The starting design was a nanobody modelled against a DUF960 domain-containing protein from Mycoplasmatota, with its CDR2 lying along a target strand and side chains from all three CDRs meeting a neighbouring helix.

Target sequence: MMKHKCTFSRSTRYLTRGISETVPLEIQIFMWSEIDKVVVAEQVDYLQVFEFKVKENHIEIEHRQEDPAYKKVHKVKKLNDYISLDQIKVFVIDDIDHSTMLLSSEY

Starting nanobody: EVQLVESGGGLVQAGGSLRLFCAASGFTFSSYYMAWLRQAPGKRREWVALILTDGTRLYADSVKDRFTISRDNAKNTVSLQMNSLKPEDTAIYFCARGSYGDFDLWGQGTQVTVSS

Predicted starting complex, target first:
């Protein structure tokens, strides 16, 4: 059963000022590319969640969605610019004709 | 010579439209992200729109439904179609080349002024 008709269209993607000021561009692009993989698989939820945790030797980026259930944890080299991402949660929400990336604190 | 040259700026009434162009030379254009940023007087430069090498387009929320970025890899150009312009869109608009999360080449900028 298809729960939601989500496209995350590559031509109508938006991000808030909070994202542009907080999340390095390469991480933004990475998050969009991970959503593209889920969209290509045609098992995509309208709400995509990315959660960041800084560890001793790396940064973990957890990408998840609720329905269908999906979770993948990526280990990324720790750079100084990435330390501020610790415990930040990012939402990407598909609203049919567009999608928006935002900090959970901006929801 | 490696450069970006913007054009198409000017004075326009609120509600009007304007198209900016950026001509790139001296590098392999198709290998880079391209972006438009803007800077209003007394404010920090802000990101407006980005187009990836695969054609994926990203936009600041503030220009939702009004601006469209496009690229032409055969002509080494990137453009910004700006519709429904507002006075708060008044700024110098810069074309920039990006890779690995940084913009390492900038044009001189083109002034856009939106009158009420």
């Amino acid at each position: 059963m298809m729960k939601h008709k989500c496209t995350f269209s590559r031509s109508t993607r938006y991000l808030t000022r909070g994202i542009s000021e907080t999340v390095p561009l390469e991480i933004q692009i990475f998050m969009w590319s991970e959503i593209d993989k889920v969209v290509v698989a045609e098992q995509v939820d309208y709400l995509q969640v990315f959660e960041f945790k800084v560890k001793e030797n790396h940064i973990e980026i957890e990408h998840r969605q609720e329905d269908p259930a999906y979770k993948k944890v990526h280990k990324v080299k720790k750079l100084n610019d990435y330390i501020s991402l610790d415990q930040i949660k990012v939402f990407v929400i598909d609203d049919i004709d567009h999608s928006t990336m935002l900090l959970s604190s901006e929801y | 010579e490696v450069q970006l040259v913007e054009s198409g700026g000017g004075l326009v009434q609120a509600g009007g439209s304007l198209r900016l162009f950026c001509a790139a030379s001296g590098f392999t254009f198709s290998s880079y992200y391209m972006a438009w940023l803007r800077q209003a007087p007394g404010k920090r430069r802000e990101w407006v729109a980005l187009i990836l090498t695969d054609g994926t387009r990203l936009y600041a929320d503030s220009v939702k439904d009004r601006f469209t970025i496009s690229r032409d890899n055969a002509k080494n150009t990137v453009s910004l179609q700006m519709n429904s312009l507002k006075p708060e869109d008044t700024a110098i608009y810069f074309c920039a080349r990006g890779s690995y999360g940084d913009f390492d080449l900038w044009g001189q900028g083109t002034q856009v002024t939106v009158s009420s």

All structures and binding outcomes here are computer predictions, not measurements. Residues are numbered sequentially along each chain, not by an antibody scheme.

The backbone of binder R57, Y59 and D61 hydrogen-bonded to that of target R10, R13 and L15, while binder D54 formed a salt bridge with R10. On the helix, binder Y33 and L52 rested against target I29, L58 against target W32, and F103 against target L25. Each step mutated the incumbent, meaning the best design up to that point.

Step 1 combined D54G and T56K. Binder D54 had paired with target R10, and T56 had hydrogen-bonded to R10 and touched R13. The modelled interaction got much weaker, and no reliable pose emerged. Removing an acid and adding a lysine beside two arginines probably replaced attraction with repulsion.

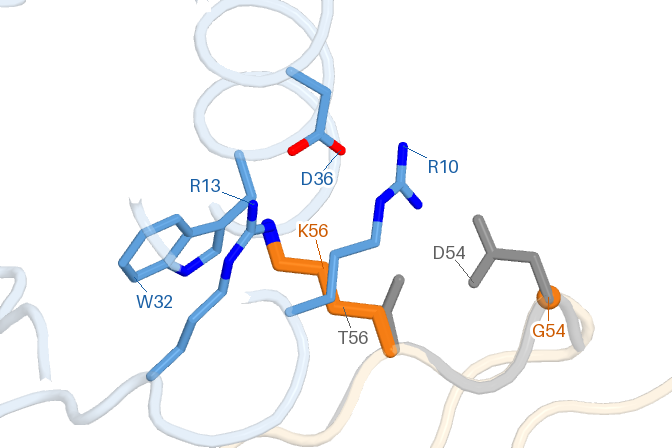
D54G and T56K overlaid on the incumbent's pose near target R10 and R13, with old side chains gray, new ones orange and target residues blue. In every panel, a dashed line is a polar contact in that particular model; the text follows the consensus of the predictions, so the two can differ.

Step 2 tried L50F, where the leucine had only grazed target L25 and I29. This was predicted to be strongly deleterious. The nanobody could not be placed with confidence, so contacts offer no explanation, though the ring may have crowded its neighbours.

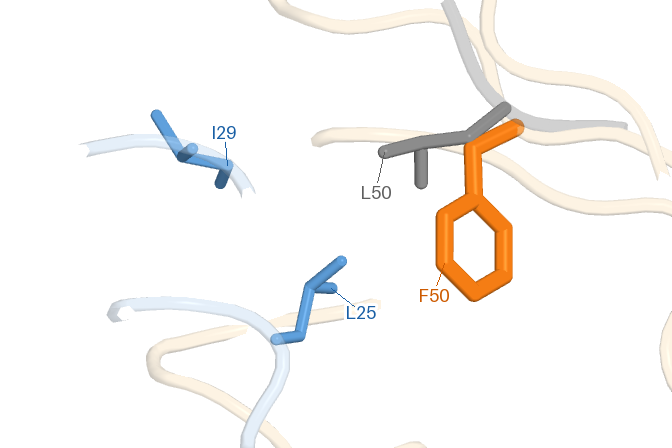
L50F beside target L25 and I29.

Step 3 brought together Y33L, L50F, T56M and G101R. Binder Y33 had rested on target I29 and T56 on target R10 and R13, while L50 and G101 had merely brushed the helix. The modelled interaction got stronger, and this became the incumbent. M56 gave up a hydrogen bond but reached target W32, and R101 formed salt bridges with target E26 and D81 and lay against L79. F50 met target L25, while L33 made little contact. Shrinking residue 33 may have made room for the phenylalanine, but no single mutation can take the credit.

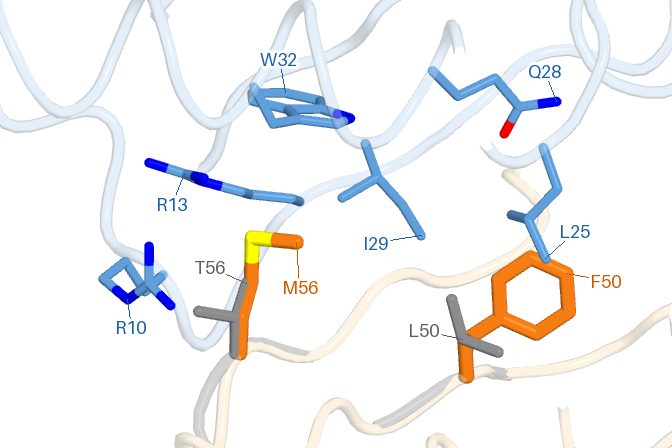
T56M and L50F with target R10, R13, L25, I29 and W32.

Step 4 made T53D, at a CDR2 position with no persistent target contact. It was predicted to be beneficial and was carried forward. The aspartate also stayed clear of the target, although binder D61 now touched target T16. The contacts do not explain the gain; extra negative charge near the target's arginines is one possibility.

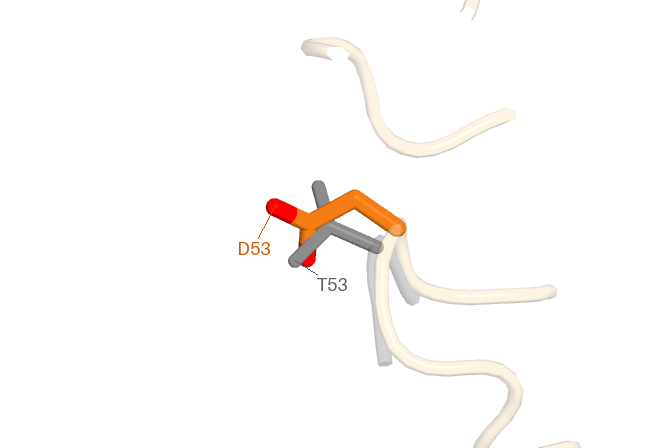
T53D, with no target residue near enough to draw.

Step 5 introduced Y59D. The tyrosine had lain against target Y14, its backbone bonded to target R13 and L15. The modelled interaction became far weaker, with no dependable pose. Aspartate has the same backbone groups, so the likely problem was the side chain: a ring was lost, and aspartate is a poor strand former.

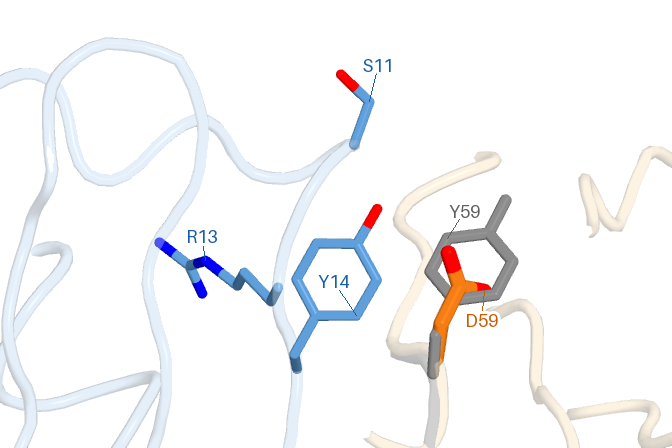
Y59D overlaid on the incumbent's pose, with target S11, R13 and Y14.

Step 6 paired D54E with G55E. Binder D54 had held the salt bridge to target R10, which G55 only skimmed. The pair was predicted to be highly deleterious. E54 lost steady contact, E55 hardly reached the target, and binder D53 took over the bridge, while M56 came off target R13. The placement of an acid seems to matter more here than total charge, and the turn may also need glycine's flexibility.

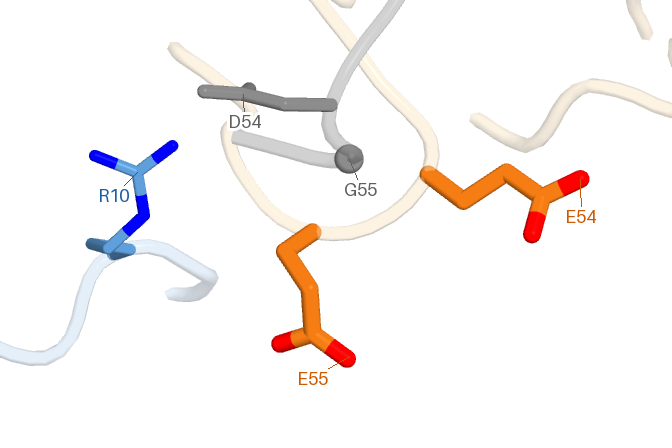
D54E and G55E next to target R10.

Step 7 tested Y59E, again replacing the ring that lay on target Y14. Predicted binding fell sharply, and the complex had no trustworthy arrangement. A longer acid did not rescue the position, which suggests that this strand pairing relies on the tyrosine's packing or tolerates negative charge poorly.

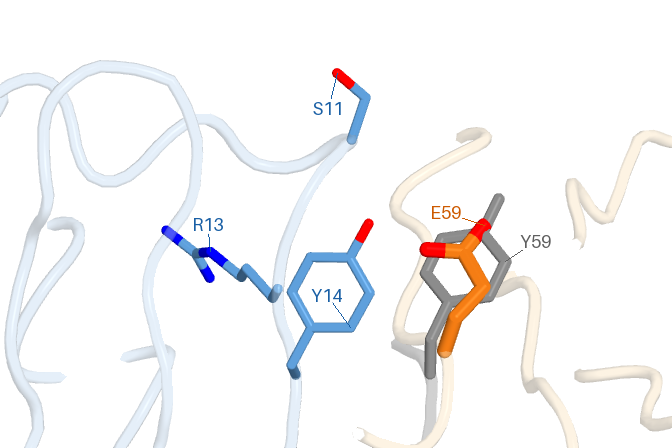
Y59E superimposed on the incumbent's pose beside target S11, R13 and Y14.

Step 8 made F50I and R57K. In the incumbent, F50 had pressed on target L25 and I29, while R57 had touched target S11 and shared a backbone hydrogen bond with target R10. The modelled interaction strengthened, and both mutations were kept. K57 preserved the arginine's contacts, and I50 retained only target L25. A smaller, branched side chain may have fitted more comfortably, but the two changes were not tested separately.

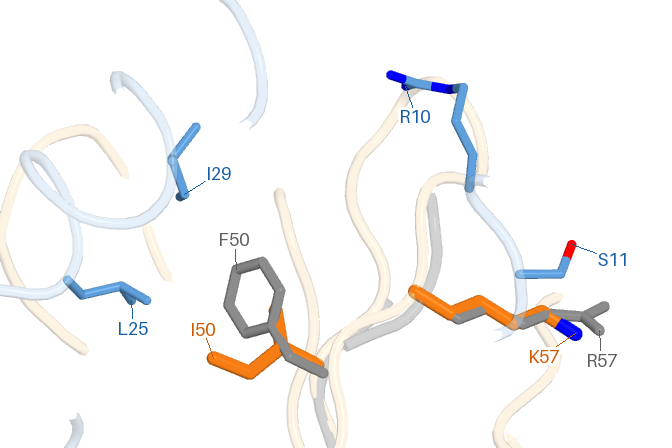
F50I and R57K with target R10, S11, L25 and I29.

Step 9 combined L33V and M56V. Binder L33 had brushed target I29, and M56 had spanned target R10, R13 and W32. The result was a much weaker modelled interaction. V33 made no lasting contact, V56 reached only R10, and binder D61 stopped packing against target L15. Valine was probably too short to cover the surface that methionine had occupied.

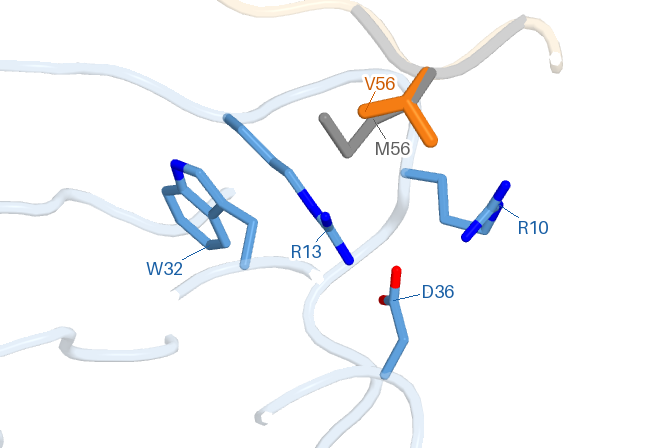
M56V among target R10, R13, W32 and D36.

Step 10 introduced L52E, L58A, Y59W and Y100T. Binder L52 had sat on target I29, L58 on target R13 and W32, and Y59 on target Y14; Y100 had grazed target E26. Together they were predicted to be strongly deleterious. W59 kept the backbone bonds, but A58 lost W32 and binder I50 left target L25. E52 put a charge against the nonpolar I29. Poorer hydrophobic packing along the helix is a plausible cause.

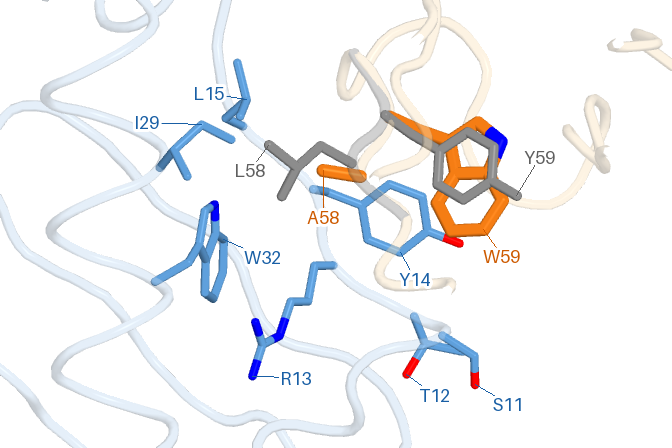
L58A and Y59W with target R13, Y14, L15 and W32.

Step 11 made M56S alone, replacing the methionine that lay across target R10, R13 and W32. The modelled interaction got weaker. Serine touched only R10, which suggests that a long, flexible, nonpolar side chain is useful here because it can extend past the arginines to the tryptophan.

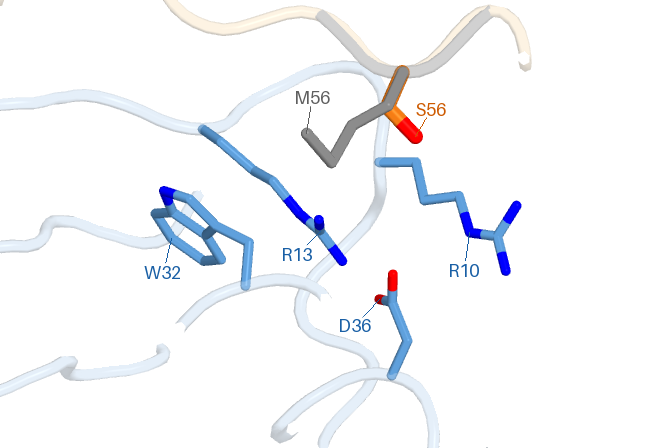
M56S near target R10, R13 and W32.

Step 12 combined L33G, D54S, Y100I and F103S. Binder D54 had bridged to target R10 and F103 had rested on target L25, while L33 and Y100 had only skimmed the helix. The set was predicted to be severely deleterious, and it gave no reliable pose. Removing a charge pair and a hydrophobic contact together may have loosened both parts of the interface.

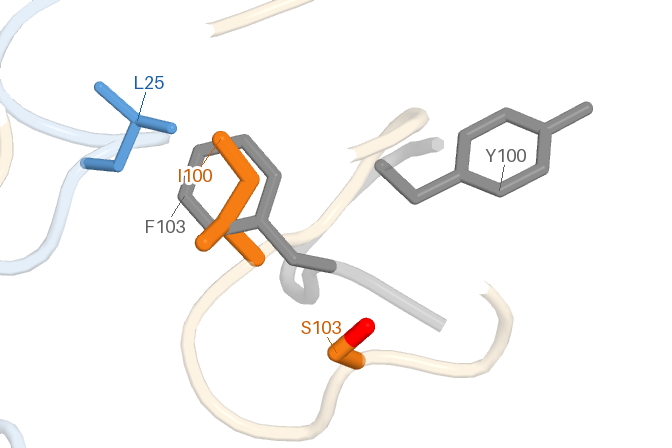
Y100I and F103S overlaid on the incumbent's pose, with target L25.

Step 13 tried L33F, Y100F, R101D and F103Y. Binder R101 had paired with target E26 and D81, F103 had covered target L25, and the other two had made glancing contacts. The modelled interaction weakened greatly. F33 and F100 gained packing on target L25 and E26, respectively, but D101 had no steady partner and Y103 scarcely met L25. Reversing the charge beside two target acids probably outweighed the new packing.

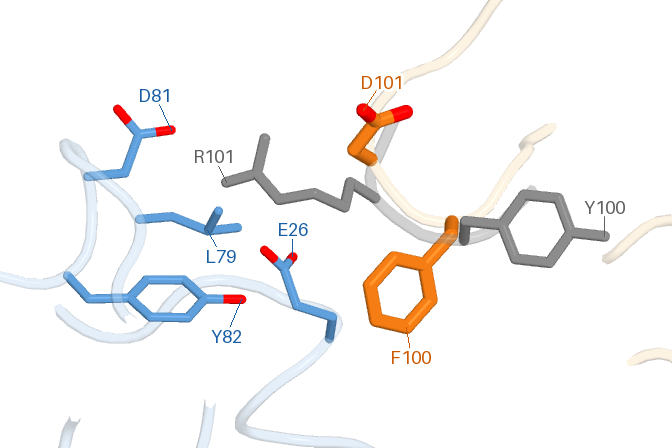
R101D and Y100F with target E26, L79, D81 and Y82.

Step 14 made L52G, L58V, Y59F and R101K. Binder L52 had touched target I29, L58 target R13 and W32, Y59 the target strand, and R101 the two target acids. Predicted binding was far weaker. V58 and F59 stayed well engaged, but G52 lost contact, binder I50 left target L25, and K101 touched target E26 without either salt bridge. Lysine apparently could not match arginine's reach and broad charged group, though the lost helix packing may have mattered as much.

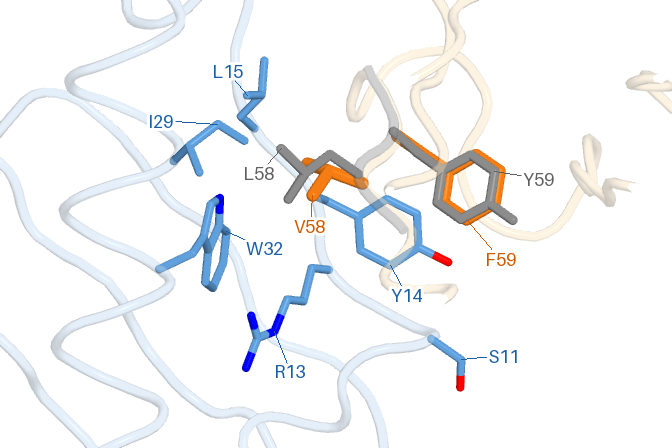
L58V and Y59F beside target R13, Y14, L15 and W32.

Step 15 paired M56S with R101L, changing the residues that had reached target W32 and bridged target E26 and D81. This was predicted to be strongly deleterious. S56 hydrogen-bonded to target R10, and L101 leaned on E26 but could form no salt bridge. Because M56S alone had cost less, the comparison points to a contribution from R101, most likely through its charge pairs.

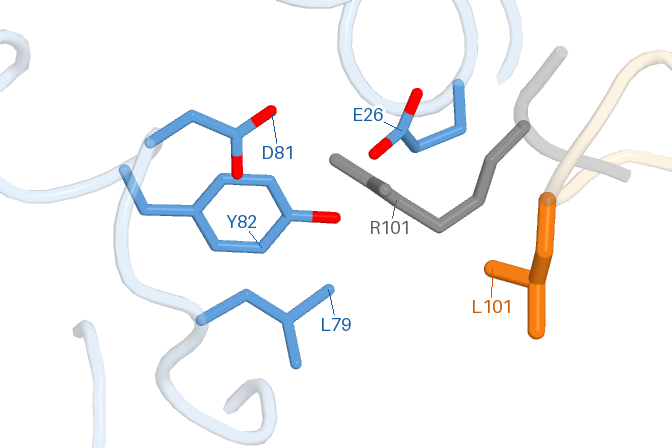
R101L facing target E26, L79, D81 and Y82.

Step 16 introduced M56T and K57L. Binder M56 had covered target R10, R13 and W32, and K57 had engaged target R10 and S11. The modelled interaction came out weaker. L57 kept the lysine's contacts, whereas T56 gained a hydrogen bond to R10 but lost R13 and W32. Binder K64 also lost its hydrogen bond to target H98. As with serine, a short side chain at 56 is the likely, though unisolated, cause.

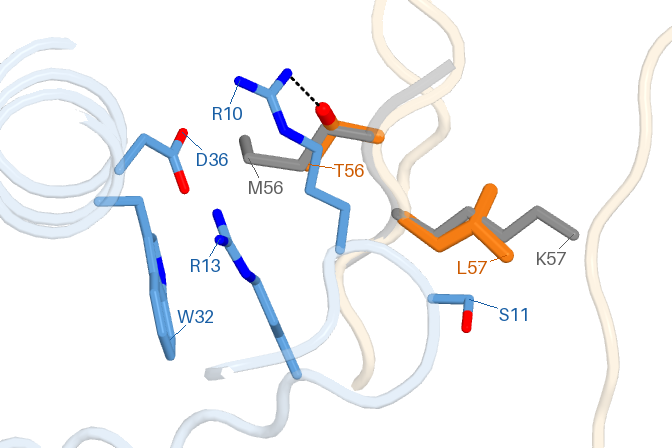
M56T and K57L with target R10, S11, R13 and W32.

Step 17 combined I50L, M56T, K57L and R101G. Binder I50 had met target L25, M56 and K57 the region around target R10, and R101 the acidic pair. A much weaker modelled interaction followed. L50 still touched L25, and T56 and L57 behaved as in step 16, but G101 only brushed the helix. The missing salt bridges probably explain the larger drop, although I50L may have contributed.

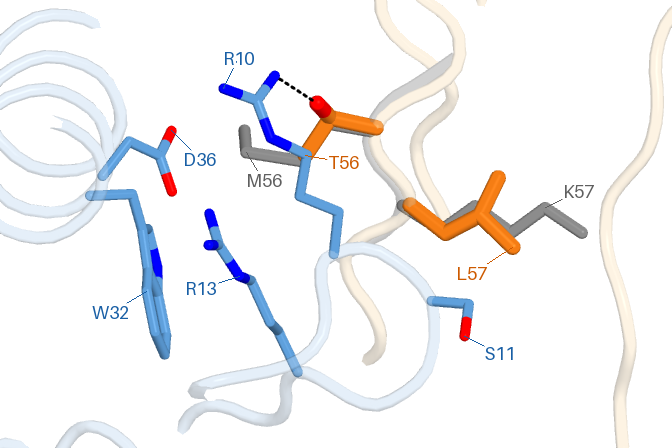
M56T and K57L in this variant, near target R10, S11, R13 and W32.

Step 18 made L52D and F103I, at positions that had rested on target I29 and L25, respectively. The pair was predicted to be highly deleterious. D52 exchanged I29 for a salt bridge with target R10, and I103 had no stable contact. Binder M56 lost target W32, and R101 lost target E26. The new charge pair evidently did not make up for a looser hold on the helix.

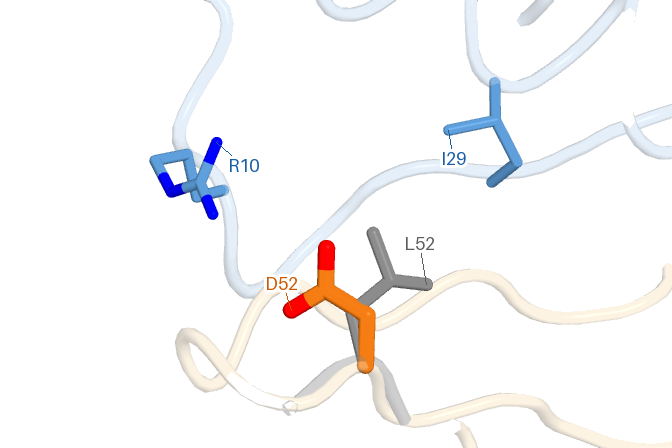
L52D with target R10 and I29.

The best design overall was the incumbent from step 8, predicted to bind far more strongly than the start. It carried Y33L, L50I, T53D, T56M, R57K and G101R.

Final nanobody: EVQLVESGGGLVQAGGSLRLFCAASGFTFSSYLMAWLRQAPGKRREWVAIILDDGMKLYADSVKDRFTISRDNAKNTVSLQMNSLKPEDTAIYFCARGSYRDFDLWGQGTQVTVSS

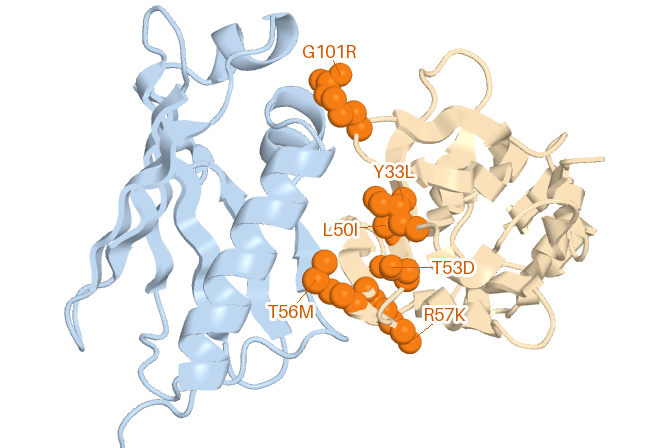
The whole final complex, with the target pale blue, the binder pale orange and side chains that differ from the start as orange spheres.

The predictions favor a binder that pairs with the target's strand while covering the adjacent helix. The backbone of binder residues 57, 59 and 61 supplies the pairing, supported by an aromatic ring at 59 against target Y14 and by framework W47 and K64 against target L15 and H98. The helix calls for hydrophobic side chains: I50 and F103 on target L25, L52 on target I29, and L58 and the long M56 on target W32. Two charges complete the fit, with D54 facing target R10 and R101 bridging target E26 and D81. Aspartate at 53 is also favored, despite having no steady contact.

The predictions argue against acids at 59, short side chains at 56 and replacing arginine at 101. With less certainty, since those mutations came in groups, they also discourage altering D54 and G55, putting an acid at 52, or shrinking 52, 58 and 103. Variants that gained a new contact while giving up these established ones were consistently predicted to bind more weakly.